An arginine on a helix of the target, 3-dehydroquinate dehydratase from Rhodanobacteraceae, stood out in a site otherwise made largely of hydrophobic side chains and an exposed β-strand edge. In the starting model it formed a salt bridge with a 92-residue minibinder. All structures and binding effects described here were computed, and experiments would be needed to confirm them.

Target sequence: MSIVIIQGPHAQQPHAASLAGGELHPNLQQLAAAAGRTLELFRCNGLCDFVACVRSMKRRSSEFMLLDPGELGPEATAHPEAGLSDALDDIATPYVEVHEDASTELGVPPGQHHAPVATVIINGDLGSSYRIGLGIALRRLRDDDLASRAA

Starting binder sequence: GLEFRKISDDVYEAIDEYGNIYLLYSNGSLKILFYSPLRPDDPNNRAIITLNYPLSDEELEHIKNGLKLEVDEDGDIYVYLFDDYKIPIAKR

The predicted pose of the binder on its target:
């Protein structure tokens, strides 16, 4: 049972969920492990890679997705032909957007794209955005598990 | 607790004693803009959390009772959303 993190590039090389020269923040791994989940990190170098990774969720059994577009947020807005909005509309996997600030938000028009479960923007603190976004995802999964058992 | 008032056909608003804004939409979604009283001139909110699913009655009651604020020994302000997750909304 897994939660996928899809991470775009960041100009200042933030390391909140990075493994290169650092580590996925230990609290994230511990939080997921306490809920019986593993975190899978996919770092994307460009918008096409990011879209392809989102589309790949159709063939994965991952339960939830965290999207960290980083620098790709404004790029996706400027290049709708890359198909990110269509890719997000085409998957059933629920997701949370995590951002260091509002400038990287995915500004998708209403009615064309099902909304993320949540959008989390802790200004200047991408690590807290990840932690809170993961917490929301795990809470949603726990609530679904409880509802299934009650039924 | 928070006092929600209707500000448009589909939106209710509450503002807590710290200036944080809570927008409750008729579809059940919630947007919270955390605005620190320690930085009243900051044109940007410290943190924005948008929940795009219909909150349960328990979750709504938790919000209406007021989020649990904590001030650490350095004077930094945190809030807890639902569980034990601290959301940093201000620094001293």
């Amino acid at each position: 049972m897994s939660i996928v993190i899809i991470q775009g590039p960041h100009a200042q090389q933030p390391h909140a969920a990075s493994l290169a020269g650092g580590e996925l923040h230990p609290n994230l791994q511990q939080l997921a492990a306490a809920a019986g989940r593993t975190l899978e990190l996919f770092r994307c170098n460009g918008l096409c890679d990011f879209v392809a990774c989102v589309r790949s969720m159709k063939r994965r059994s991952s339960e939830f997705m965290l999207l960290d577009p980083g620098e790709l947020g404004p790029e996706a807005t400027a290049h709708p032909e890359a198909g990110l909005s269509d890719a997000l509309d085409d998957i059933a996997t629920p997701y949370v957007e995590v951002h260091e600030d509002a400038s990287t938000e995915l500004g998708v028009p209403p009615g064309q794209h099902h909304a993320p479960v949540a959008t989390v923007i802790i200004n200047g603190d991408l690590g807290s955005s990840y932690r809170i976004g993961l917490g929301i995802a795990l809470r949603r999964l726990r609530d679904d598990d409880l509802a299934s058992r009650a039924a | 607790g928070l006092e929600f008032r209707k500000i448009s056909d589909d939106v209710y608003e509450a503002i807590d004693e710290y200036g944080n804004i809570y927008l409750l939409y008729s579809n059940g979604s919630l947007k919270i803009l955390f605005y620190s009283p320690l930085r009243p001139d900051d044109p940007n909110n410290r943190a924005i959390i948008t929940l795009n699913y219909p909150l349960s009655d328990e979750e709504l009651e938790h919000i209406k009772n007021g989020l649990k604020l904590e001030v650490d020994e350095d004077g930094d302000i945190y809030v807890y959303l639902f569980d034990d997750y601290k959301i940093p909304i201000a620094k001293r």

That arginine, target R139, paired with binder E59. The binder's fifth strand ran along the target's strand edge, with backbone hydrogen bonds joining binder I48 and T50 to target I121 and T119, respectively. The following loop brought binder N52 and Y53 to target V117, while binder residues 85 to 88, on the eighth strand, lay against the target helix. Each variant was compared with the parent, meaning the best design up to that point. Throughout, residues numbered above 100 belong to the target and the rest to the binder.

## Y53L

With Y53L engineered into the binder, the target was predicted to find it a much looser partner. Leucine kept the loop tyrosine's contacts with target V117 and R140, but binder E59 no longer rested against R139, K86 lost its backbone hydrogen bond to R131, and P88 left I122. A purely hydrophobic side chain may have been a poor neighbour for the charged R140.

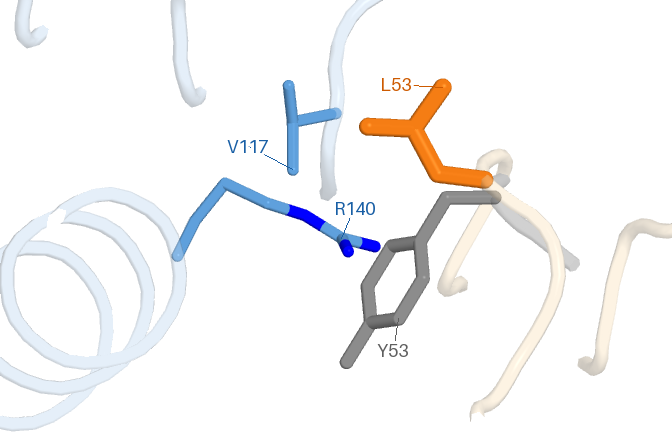
Y53L beside target V117 and R140, with the old side chain in gray, the new one in orange and target residues in blue. These views use one predicted model apiece and draw its polar contacts as dashes; the text follows the consensus of the predictions, so the two can differ.

## Y53V

For Y53V, the computed verdict was an impaired binder. Valine also reached target V117 and R140, while binder Y85 replaced E59 in packing against R139. Like leucine, valine offered no polar group to R140, although the contacts did not explain why its penalty was milder.

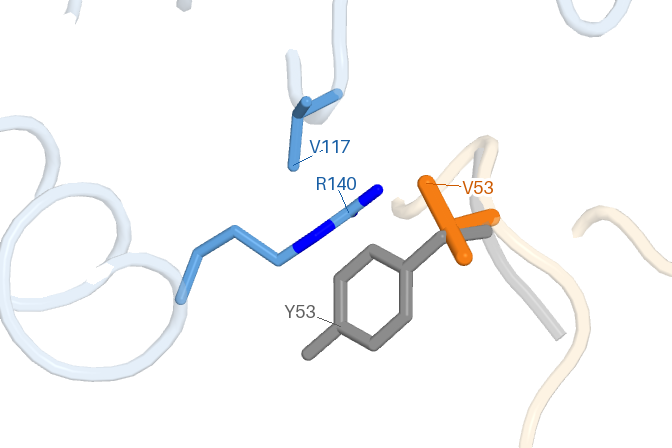
Y53V with target V117 and R140.

## F82W

F82W was predicted to be binding-neutral. Phenylalanine, on the seventh strand, only grazed target R139, whereas the larger indole lay against it. Aromatic rings often associate favorably with arginine, but the added contact brought no evident advantage, and the parent kept F82.

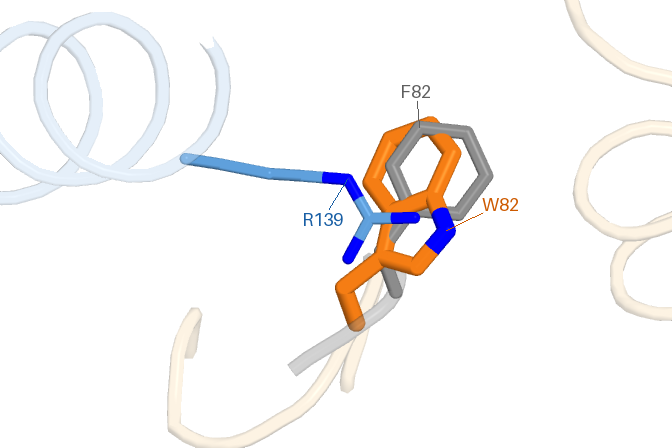
F82W with target R139.

## L51H

The L51H change severely hurt modelled binding. Leucine, on the fifth strand, made only glancing contact with target V117, A118 and I136, yet the histidine variant could not be placed reliably on the target. A polar ring was probably ill suited to these hydrophobic surroundings.

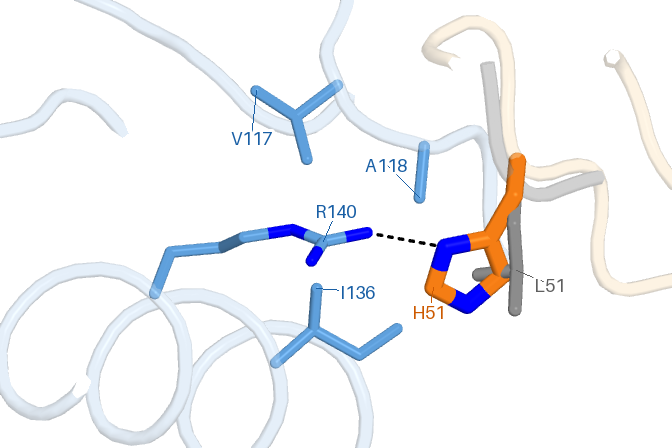
L51H with target V117, A118, I136 and R140.

## E59T

E59T seemed to diminish predicted affinity. Glutamate had reached from the binder's first helix to form the salt bridge with target R139, whereas the shorter, neutral threonine made no consistent target contact. Binder D84 took up a salt bridge with R139, perhaps in partial compensation, but R46 and K86 lost their backbone hydrogen bonds to the target and P88 parted from I122.

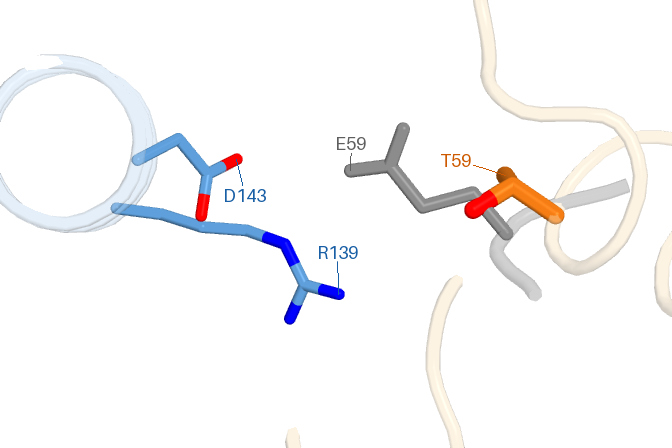
E59T with target R139 and D143.

## N52I

Variant N52I behaved in the models as a badly compromised binder. The loop asparagine had rested on target A115, hydrogen-bonded to the P116 backbone and paired its own backbone with that of V117. With isoleucine, no dependable binding arrangement emerged. Loss of the amide and branching close to the backbone may both have disturbed this fit.

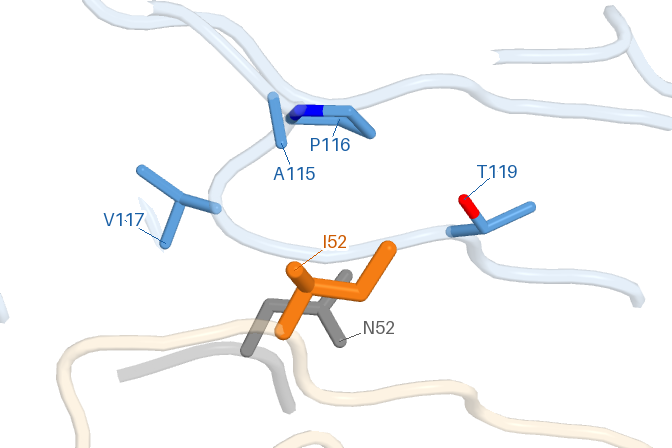
N52I with target A115, P116, V117 and T119.

## I49F

I49F was a large loss for predicted binding. Isoleucine, in the pairing strand, had only brushed target T119 and I132, while phenylalanine pressed against V120 and I132. Binder P88 also gained contact with I132, but the packing of A47 on I122 and E59 on R139 disappeared, along with the K86 hydrogen bond to R131. The ring apparently found room at the expense of the wider interface.

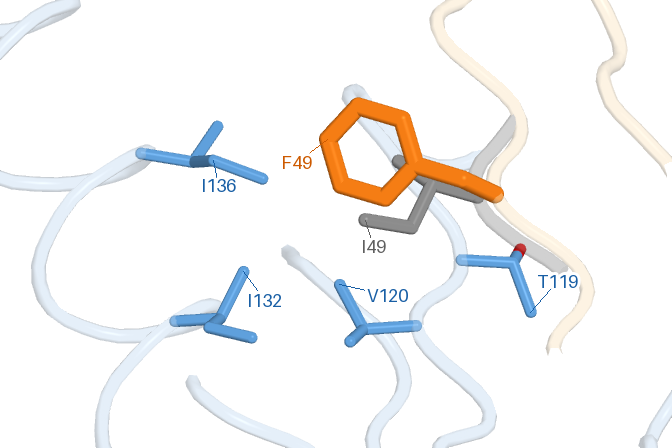
I49F with target T119, V120, I132 and I136.

## L51Y

With L51Y in place, the binder was expected to be a far looser partner for the target. As with histidine, replacing the leucine near target V117, A118 and I136 left no trustworthy model of the complex. The shared result suggested a space suited to an aliphatic side chain and intolerant of polar rings.

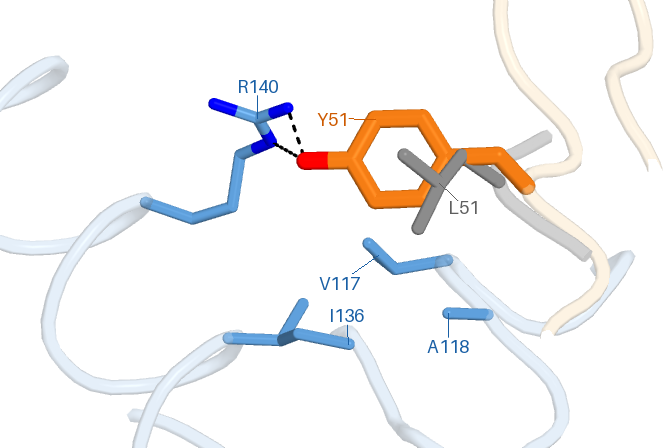
L51Y with target V117, A118, I136 and R140.

## E59G

The E59G change greatly hurt computed binding. Glycine removed the side chain that had engaged target R139, and the binder's position became uncertain. Because threonine had also removed the charge at a smaller cost, glycine may additionally have destabilized the binder's helix.

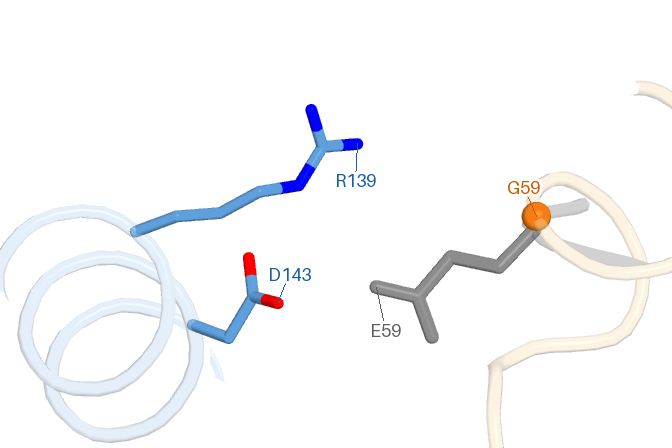
E59G with target R139 and D143.

## Y53Q

Y53Q seemed to enhance predicted affinity. Glutamine preserved the contact with target V117 and formed a hydrogen bond to R140, where tyrosine had only packed, although binder R46 lost its backbone hydrogen bond to N123. The amide oxygen plausibly gave the arginine an acceptor that leucine and valine lacked and that tyrosine did not suitably position. Y53Q was carried forward as the new parent.

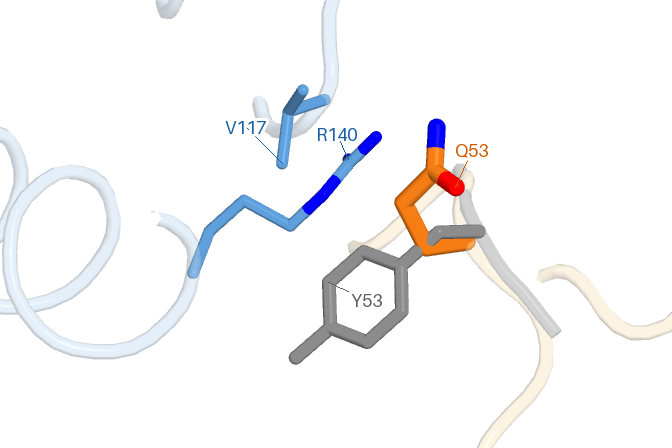
Y53Q with target V117 and R140.

## I87L

Variant I87L was modelled as a severely compromised binder. Either isomer at this eighth-strand position contacted target I132. With leucine, binder D84 gained a salt bridge to R139 and Y85 a hydrogen bond to the G135 backbone, but A47 and I48 no longer packed against I122 and I121. The altered branching may have shifted the binder toward the target helix and away from the strand.

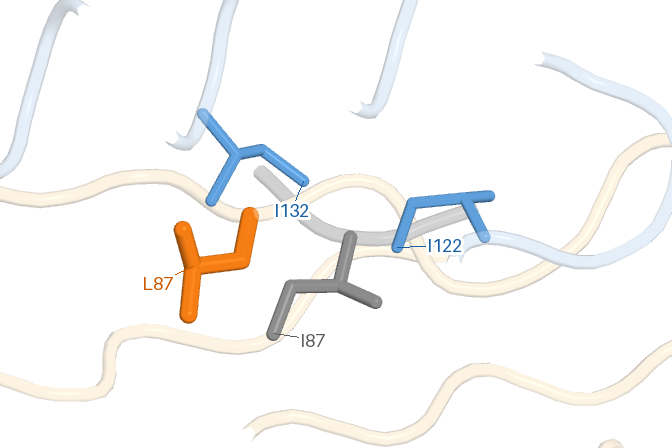
I87L with target I122 and I132.

## N52M

Variant N52M behaved computationally as a much poorer binder. Methionine kept the backbone pairing with target V117 and spread over V108, A115 and P116, but gave up the hydrogen bond to P116. Binder Y85 gained interactions with R131 and I132, while I48 lost its packing on I121 and K86 its bond to R131. Extra hydrophobic contact apparently could not replace the asparagine's polar interaction.

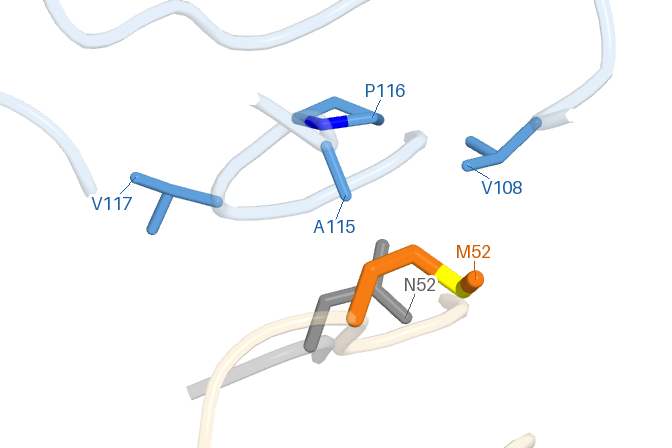
N52M with target V108, A115, P116 and V117.

## A47V

With A47V engineered into the parent, the target was predicted to find it a looser partner. Valine sat against target I122 as alanine had, and binder N44 gained a backbone hydrogen bond to N123. These contacts did not account for the decline, though this fifth-strand position may have had little room for added bulk.

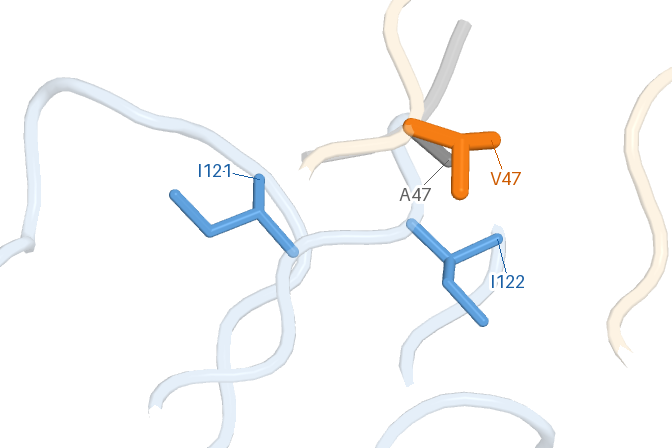
A47V with target I121 and I122.

## N52Y

For N52Y, the predicted verdict was an impaired binder. Tyrosine covered target V108 and the stretch from A115 to T119 and retained the backbone pairing with V117, while binder N44 and R46 gained backbone hydrogen bonds to N123. This broader contact may have softened the penalty relative to isoleucine and methionine, but the hydrogen bond to P116 was again missing.

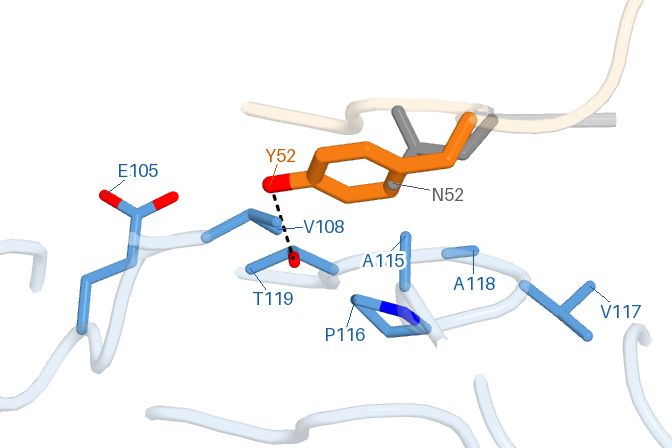
N52Y with target E105, V108 and A115 through T119.

## Y85M

Y85M was a gain for computed binding. Tyrosine, on the eighth strand, had lain over target G135 and I136; methionine kept those contacts and also reached I132. Binder D83 additionally formed a salt bridge with target R142. A flexible, nonpolar chain probably conformed better to the shallow hollow that glycine left between the isoleucines. The parent became Y53Q+Y85M.

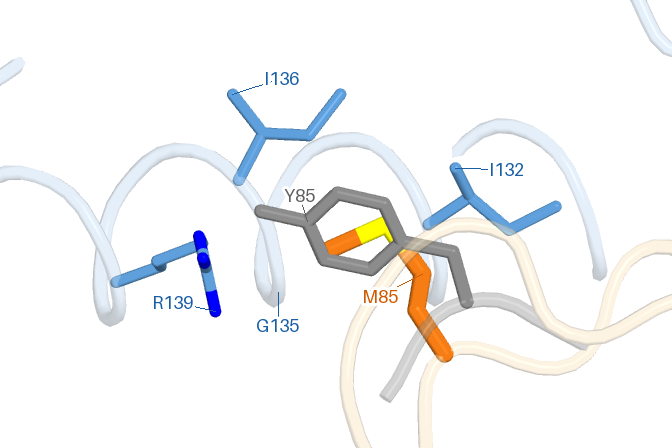
Y85M with target I132, G135, I136 and R139.

## I49P

The I49P change sharply hurt predicted binding. Although isoleucine only skimmed target T119 in this parent, the proline variant yielded no reliable complex. Proline lacks an amide hydrogen and restricts the backbone, so it likely distorted the strand between I48 and T50, both of which bonded to the target.

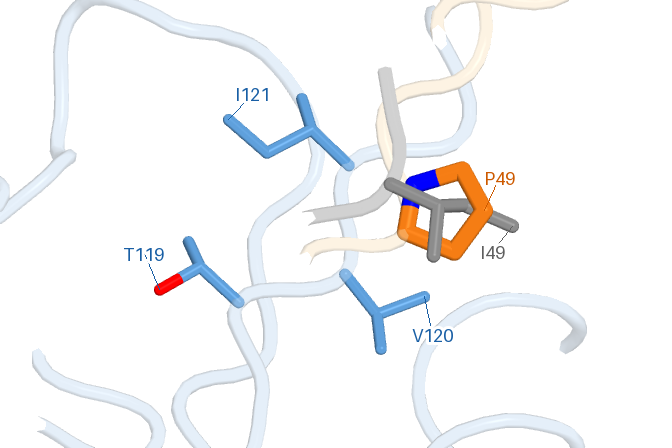
I49P with target T119, V120 and I121.

## I49R

I49R seemed to diminish modelled affinity greatly. Exchanging the isoleucine near target T119 for arginine left the binding mode unresolved. A long, charged side chain was probably hard to accommodate between the strand and the hydrophobic face of the target helix.

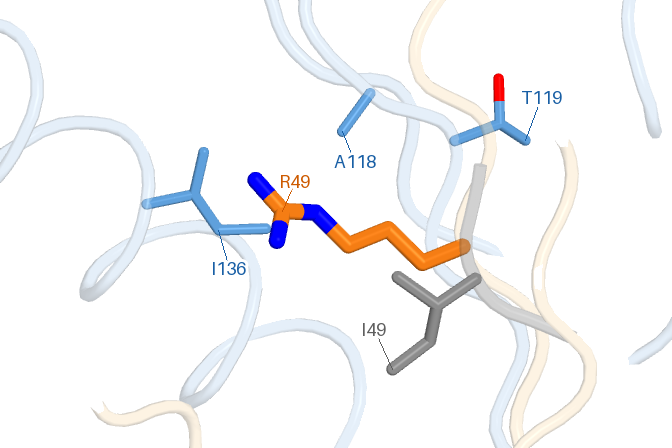
I49R with target A118, T119 and I136.

## N45P

Variant N45P behaved as an improved binder in the predictions. Both asparagine and proline made only marginal contact with target N123, and the salt bridge from binder D83 to R142 was lost, so the contacts did not explain the gain. Proline may have stiffened the loop leading into the pairing strand. The substitution was retained.

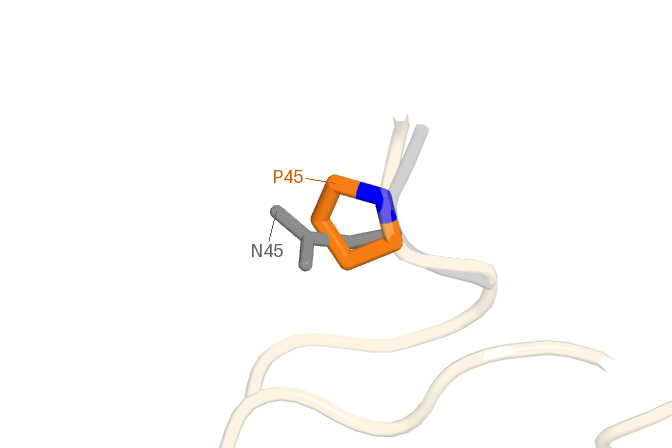
N45P, with no target residue near enough to be drawn.

## The resulting design and the target's preferences

The best design overall was N45P+Y53Q+Y85M, which was predicted to bind far better than the starting design and had a confidently modelled interface.

Final binder sequence: GLEFRKISDDVYEAIDEYGNIYLLYSNGSLKILFYSPLRPDDPNPRAIITLNQPLSDEELEHIKNGLKLEVDEDGDIYVYLFDDMKIPIAKR

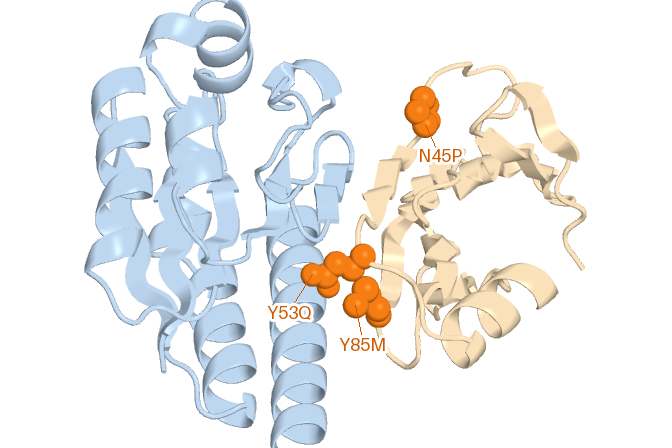
The final complex, with the target in pale blue, the binder in pale orange and the side chains introduced by N45P+Y53Q+Y85M as orange spheres.

The predictions favored a binder that extended the target's sheet, with the backbones of binder R46, I48, T50 and N52 paired to target N123, I121, T119 and V117. Along this strand they preferred a small alanine at 47 and the aliphatic I49 and L51. Light contact did not imply tolerance: a ring at 49 or 51, or a charge at 49, was heavily penalized. Proline was favored at 45, in the preceding loop, but disfavored at 49, within the strand.

Against the target helix, the models favored nonpolar side chains of particular shapes: methionine at 85 over I132, G135 and I136, and isoleucine rather than leucine at 87, accompanied by P88 against I122 and S128. At the polar positions they preferred asparagine at 52 for the P116 backbone, glutamine at 53 for R140, and glutamate at 59 for R139, beside which phenylalanine and tryptophan at 82 served about equally. They argued against shortening and neutralizing residue 59, and against trading the amides at 52 and 53 for hydrophobic or aromatic side chains, even where the replacement touched more of the target.